# A helical minibinder against an ArsR family regulator

The starting design is a 78-residue minibinder that rests three helices against an ArsR family transcriptional regulator. Every structure and every shift in binding described here comes from computation, and none has been measured.

Target sequence: MRSAGTAMDSIDDLRALRIARALGDPTRFVIYRHIIDAGEMRCGDVGVDTPVQASTVSHHLRVLSEAGLIGSRREGQGVYYRVISASLGGYLRFMRNLERKGRLHASSPV

Starting binder: MSERLKREIRREIRLLLDGLRNEEMSRESKIITLAVIIYALSRLHGIDLDELKRRFADAFENGVTEETIDELERVLEE

This is the structural model for those sequences.
């Protein structure tokens, strides 16, 4: 059984790349933390009292959602966002592999 | 599905490359982004990761330049 494992690995790579891009933007990281700190956040409150321009909030939310870092639910006429913490597992595995293999400057025993 | 997935991975790598041109991105963030890109290229093309680390060692040591980005784009298009 070999081909199924390869396909799963390639999908995990795409998700890890999307998470890397989503969290690598300083402005988008502010939004991500804002939602974490609230636990759950109404759509209209996202980015309020942060340096983030309101006109860019929906773009940032789309990138975070596409990466699987946040999810939404609808209740009545309101839309609410929360963090999907389970999505980080594959990303942490990706970064751990990168750290292990990417220690070019840390290879010296210091 | 495999070819569709490869196209999506290439698209994400291109977006990460665009991030390396962002003057607001810190040097440390650019180094992390470089590391992510070469790992993804290694998996996409089956290139030995140690070979890519050697090819881009100057960028890891001295910083990402336009020449770095041009070389990454060449590897991506192979």
């Amino acid at each position: 059984m070999r081909s199924a494992g390869t396909a799963m690995d390639s999908i995990d790579d795409l998700r890890a790349l999307r998470i890397a891009r989503a969290l690598g933007d300083p402005t988008r990281f502010v939004i991500y933390r804002h939602i974490i700190d609230a636990g759950e956040m109404r759509c209209g409150d996202v980015g309020v009292d942060t340096p983030v321009q309101a006109s860019t909030v929906s773009h940032h939310l789309r990138v975070l959602s596409e990466a699987g870092l946040i999810g939404s639910r609808r209740e009545g006429q309101g839309v609410y966002y929360r963090v999907i913490s389970a999505s980080l597992g594959g990303y942490l595995r990706f970064m751990r592999n990168l750290e292990r293999k990417g220690r070019l400057h840390a290879s010296s025993p210091v | 599905m495999s070819e569709r997935l490869k196209r999506e991975i290439r698209r994400e790598i291109r977006l990460l490359l665009d991030g390396l041109r962002n003057e607001e991105m810190s040097r440390e963030s650019k180094i992390i982004t470089l590391a992510v890109i070469i790992y993804a290229l290694s998996r996409l093309h089956g290139i030995d990761l140690d070979e890519l680390k050697r090819r881009f060692a100057d960028a890891f040591e001295n910083g990402v330049t336009e020449e770095t980005i041009d070389e990454l784009e060449r590897v991506l298009e192979e």

The binder's helix 1 lies along the target's Leu14, Leu17, Arg18 and Arg21. Helix 2 meets the target's Asp13, Leu17 and Ala20 and a neighboring helix bearing Phe94, Met95 and Leu98. Helix 3 reaches the target's Lys101. Each step alters the working design, the best so far, and is judged against it.

## The rim and the salt bridges

M25E, set against the starting design, is predicted to bind more weakly. The binder's Met25 lies in a loop and only grazes the target's Gly24, and the glutamate variant has no reliable pose. So faint a contact explains little, though a charge may be unwelcome here.

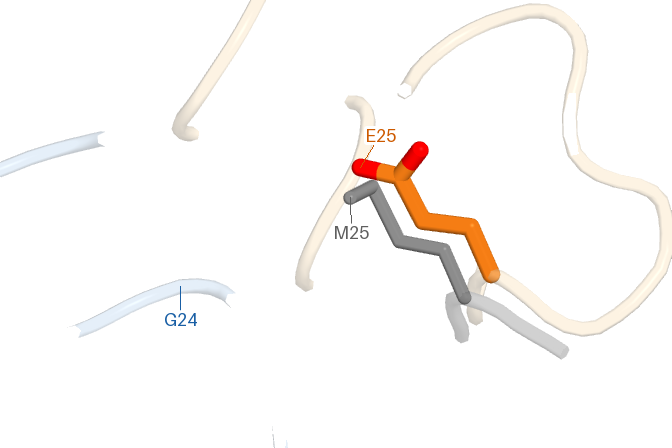
M25E overlaid on the earlier pose near the target's Gly24, with the old side chain gray, the new one orange and target residues blue. Here and below, any dashes link polar atoms that lie close in one sampled model; a bond that most other predictions lack is treated as absent in the text.

With K53P, predicted binding weakens. Lys53 in the binder's helix 3 packs against the target's Lys101 and hydrogen-bonds to its backbone. Proline cannot supply that bond and tends to distort helices, either of which could explain why the variant's placement is uncertain.

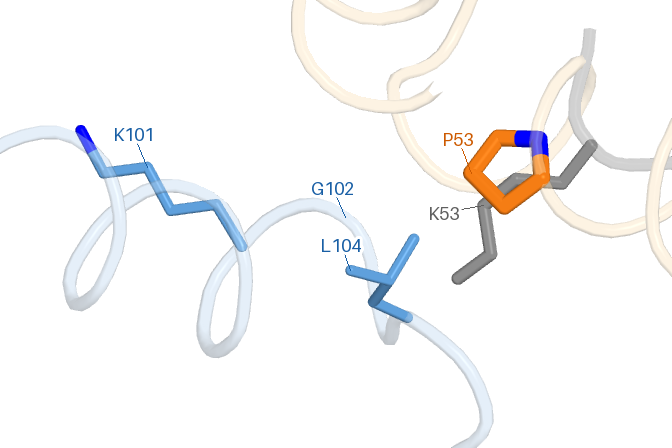
K53P with the target's Lys101, Gly102 and Leu104.

Applied to the starting design, E12D disfavors binding in the model. The binder's Glu12 lies against the target's Leu14, Leu17 and Arg18 and forms salt bridges with Arg18 and Arg21. Aspartate keeps the charge but is one carbon shorter, and no dependable pose emerges. The position probably needs reach as well as charge.

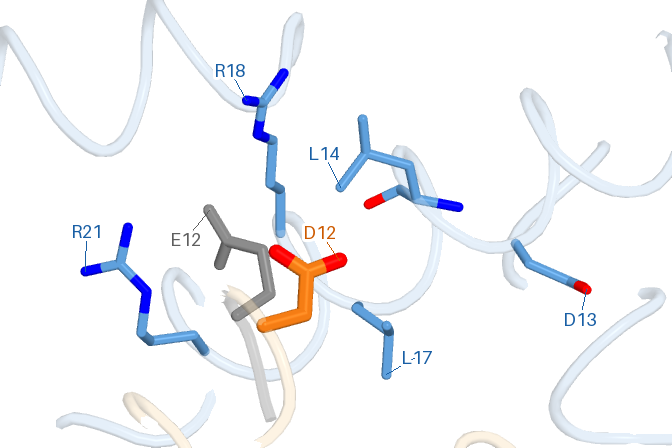
E12D overlaid on the earlier pose, with the target's Asp13, Leu14, Leu17, Arg18 and Arg21.

For the E8R/A40P/K53S variant, the expected strength of binding shrinks. The binder's Glu8 pairs with the target's Arg18, Ala40 sits on the target's Leu17, and Lys53 bonds to the target's Lys101. A reversed charge, a proline within helix 2 and a shortened side chain could each unsettle the pose, and their effects cannot be separated. The starting design remains the working design.

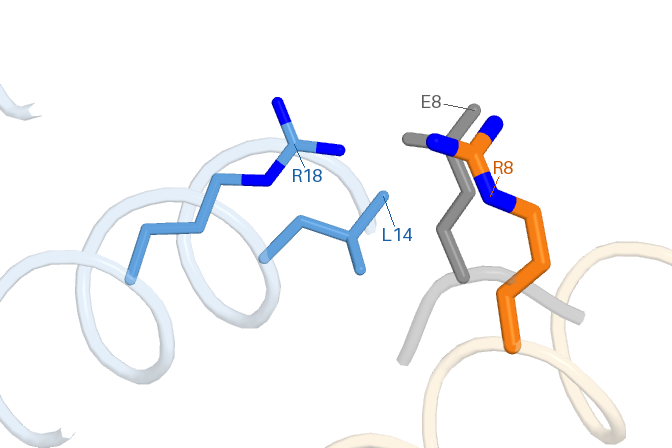
E8R with the target's Leu14 and Arg18.

## Helix 2 and the hydrophobic patch

I32A is computed to bind more strongly than the starting design. Isoleucine and alanine alike only brush the target's Met95, so the visible differences lie elsewhere. The binder's Ile13 and Val36 gain packing on the target's Leu17, and its Met25 settles on Gly24, while its Ile9 leaves Leu14. Removing bulk may let the helices seat more closely. I32A enters the working design.

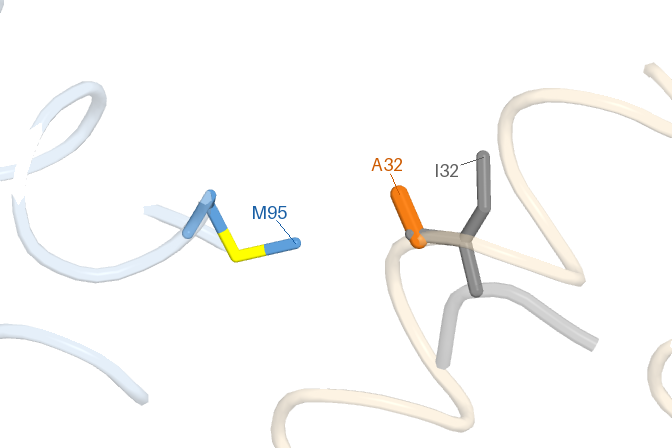
I32A with the target's Met95.

With I9W/V36W/D50E, modelled binding weakens sharply. The binder's Ile9 rests on the target's Leu17, Val36 fits among Leu17, Ala20 and Met95, and Asp50 skims Gly102. The variant finds no convincing position. Two tryptophans plausibly overfill a surface suited to smaller groups, although no single change can be blamed.

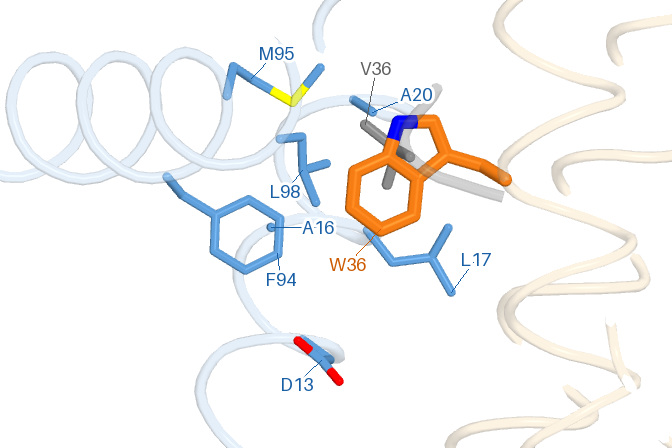
V36W with the target's Asp13, Ala16, Leu17, Ala20, Phe94, Met95 and Leu98.

## Helix 1 beside the target's arginines

Applied to the working design, L15A is predicted to disfavor binding strongly. The binder's Leu15 packs against the target's Arg21, whose long hydrocarbon stem offers a nonpolar surface. Alanine is probably too short to cover it, and the pose becomes doubtful.

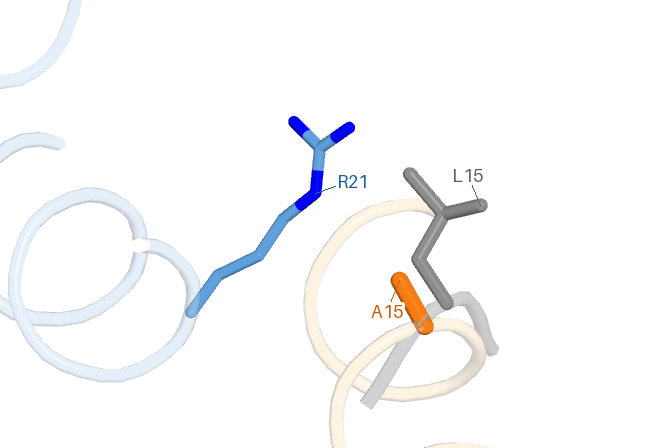
L15A with the target's Arg21.

For the E8I variant, computed binding strength falls. The binder's Glu8 both packs on the target's Leu14 and forms a salt bridge with Arg18. Isoleucine could suit the leucine but cannot pair with the arginine, and the model cannot place the variant with assurance. Nonpolar contact alone seems insufficient here.

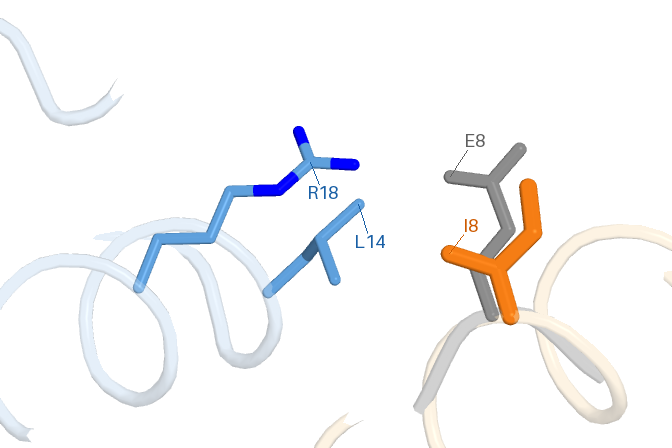
E8I overlaid on the earlier pose, with the target's Leu14 and Arg18.

E8R alone, compared with the working design, is far weaker by prediction. It puts a positive charge where the binder's glutamate paired with the target's Arg18, and again no clear pose results. Together with E8I, this suggests that losing the attraction is costly and that repulsion costs more.

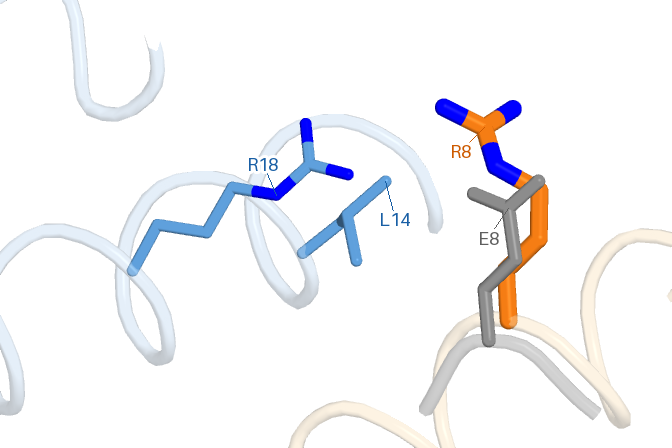
E8R with the target's Leu14 and Arg18.

## Around the target's Leu98 and Leu14

With I9R/L49F/D50W, binding is expected to weaken greatly. The binder's Ile9 packs on the target's Leu17, while Leu49 and Asp50 make only glancing contact with the target's Leu98 and Gly102. The variant's position is unresolved. A charge against Leu17 is one possible cause, and two new aromatic rings on helix 3 are another.

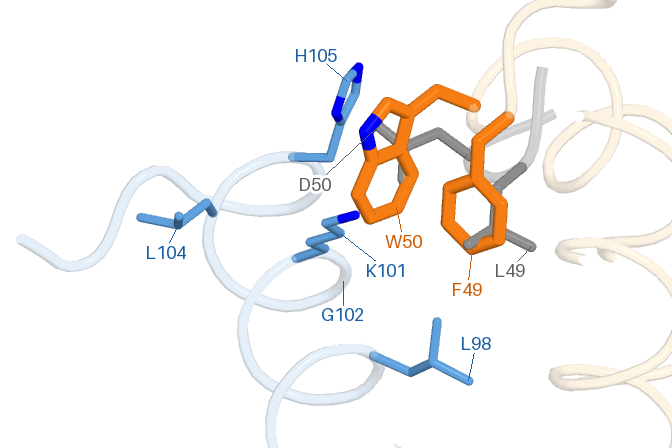
L49F and D50W with the target's Leu98, Lys101, Gly102, Leu104 and His105.

Applied to the working design, A35R strongly favors predicted binding. Ala35 in the binder's helix 2 hardly reaches the target's Leu98, and arginine makes light contact with both Met95 and Leu98. Meanwhile the binder's Arg43 loses its packing on the target's Asp13. The longer side chain may help cover the edge of the hydrophobic patch, but these contacts do not account for so large a gain. A35R is carried forward.

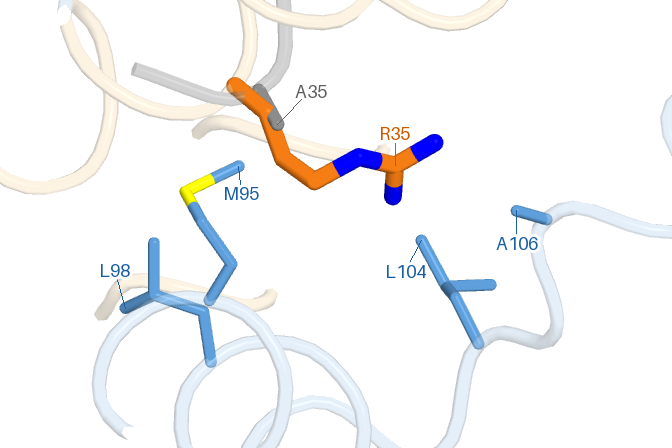
A35R with the target's Met95, Leu98, Leu104 and Ala106.

For the L5Y/D48E/D50N variant, modelled binding strength grows. The binder's Tyr5 keeps the leucine's packing on the target's Leu14 and adds a hydrogen bond to that residue's backbone. Binder position 48, in a loop, has no lasting target contact before or after, and Asn50 newly grazes the target's Gly102. The binder's Ile9 also gains packing on the target's Asp13 and Leu14. Tyrosine offers the most direct explanation, but it is not tested alone. All three changes join the working design.

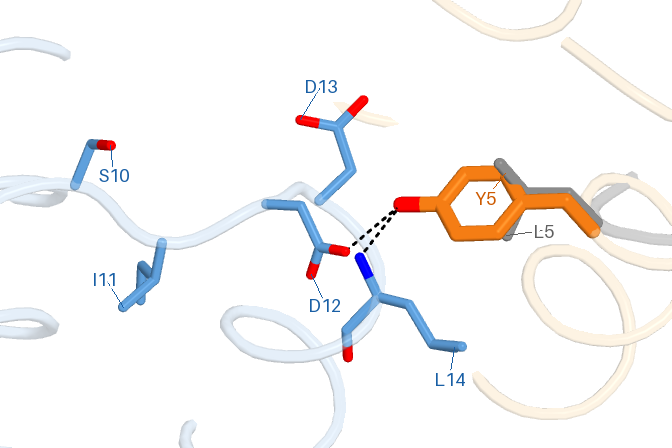
L5Y with the target's Ser10, Ile11, Asp12, Asp13 and Leu14.

## Near to and away from the target's Leu17

I9K, measured against the working design in the model, is much weaker. The binder's Ile9 now packs on the target's Asp13, Leu14 and Leu17, whereas the lysine variant has no trustworthy pose. Despite the nearby aspartate, the site appears to prefer a compact nonpolar group, a reading consistent with the earlier variants carrying tryptophan or arginine here.

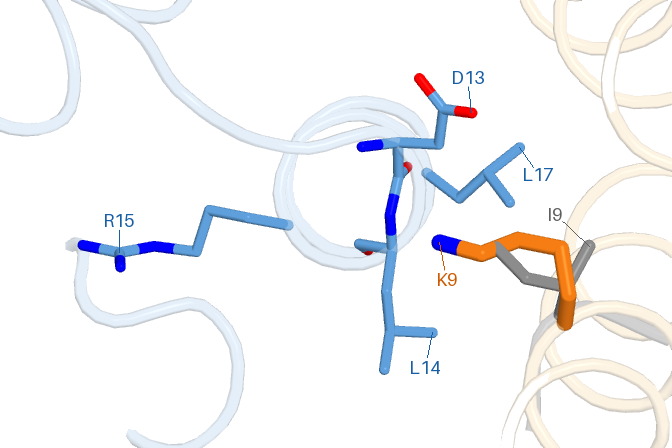
I9K overlaid on the earlier pose, with the target's Asp13, Leu14, Arg15 and Leu17.

With E61D, predicted binding holds about steady. Neither acid at this position in the binder's helix 3 keeps a contact with the target. The shortening that is costly at position 12 seems unimportant where there is no partner to reach. The working design keeps Glu61.

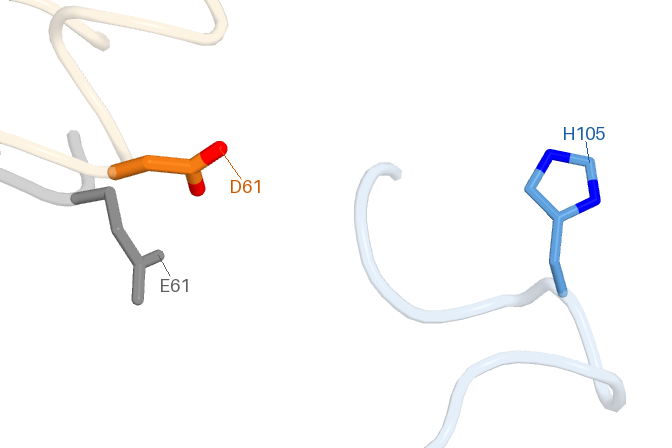
E61D with the target's His105.

Applied to the working design, E12D/L16E/L49F heavily disfavors computed binding. The binder's Glu12 bridges the target's Arg18 and Arg21, Leu16 covers Leu17, Ala20 and Arg21, and Leu49 has no persistent target contact. No firm pose survives. E12D has already been unfavorable alone, and an acid in the mostly nonpolar site of Leu16 may add to the loss.

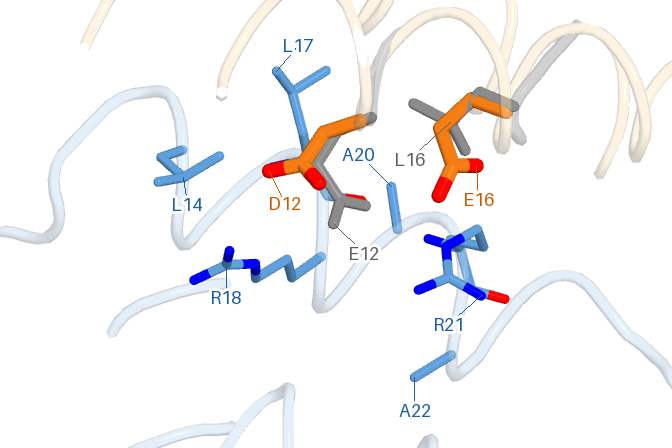
E12D and L16E overlaid on the earlier pose, with the target's Leu14, Leu17, Arg18, Ala20, Arg21 and Ala22.

For the L16V variant, the predicted strength of binding persists. The binder's valine keeps the packing on the target's Leu17 and Arg21 but gives up Ala20, while its Tyr39 gains a hydrogen bond to the target's Lys101. A smaller nonpolar residue appears tolerable, with no clear advantage, so Leu16 stays.

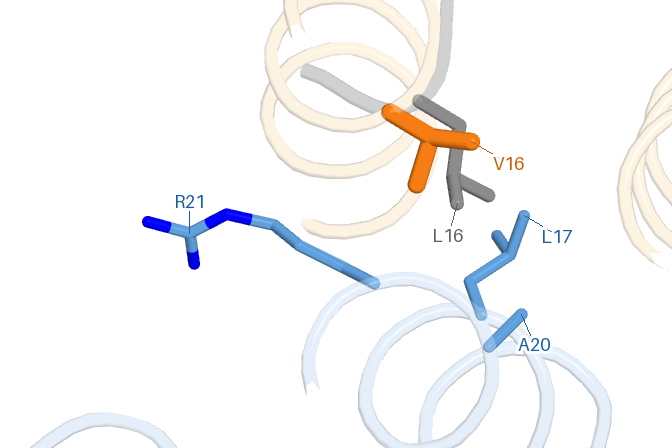
L16V with the target's Leu17, Ala20 and Arg21.

## The interface as a whole

The best design carries L5Y/I32A/A35R/D48E/D50N. It is predicted to bind far better than the starting design, and its interface is modelled with confidence.

Final binder: MSERYKREIRREIRLLLDGLRNEEMSRESKIATLRVIIYALSRLHGIELNELKRRFADAFENGVTEETIDELERVLEE

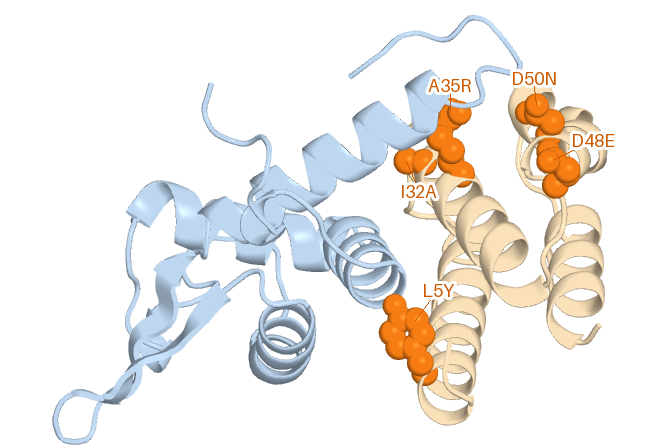
The final complex, with the target pale blue, the binder pale orange and the side chains that differ from the start as orange spheres.

The predictions favor a nonpolar center on the target's Leu17, Ala20, Phe94, Met95 and Leu98, covered by the binder's Ile9, Ile13, Leu16, Val36, Tyr39 and Ala40. Beside it, they favor glutamates at binder positions 8 and 12 to pair with the target's arginines, and leucine at 15 to lie along Arg21. On helix 2 they prefer alanine at 32 and arginine at 35. At the rim, the binder's Arg43 pairs with the target's Asp13, and its Tyr5 bonds to the backbone of Leu14, though neither contribution is isolated.

The same predictions argue against removing or reversing the charge at binder position 8, shortening the side chains at 12 or 15, and placing lysine at 9, glutamate at 25 or proline at 53. Large aromatics or acids in the nonpolar center also look risky, on the less direct evidence of combined changes.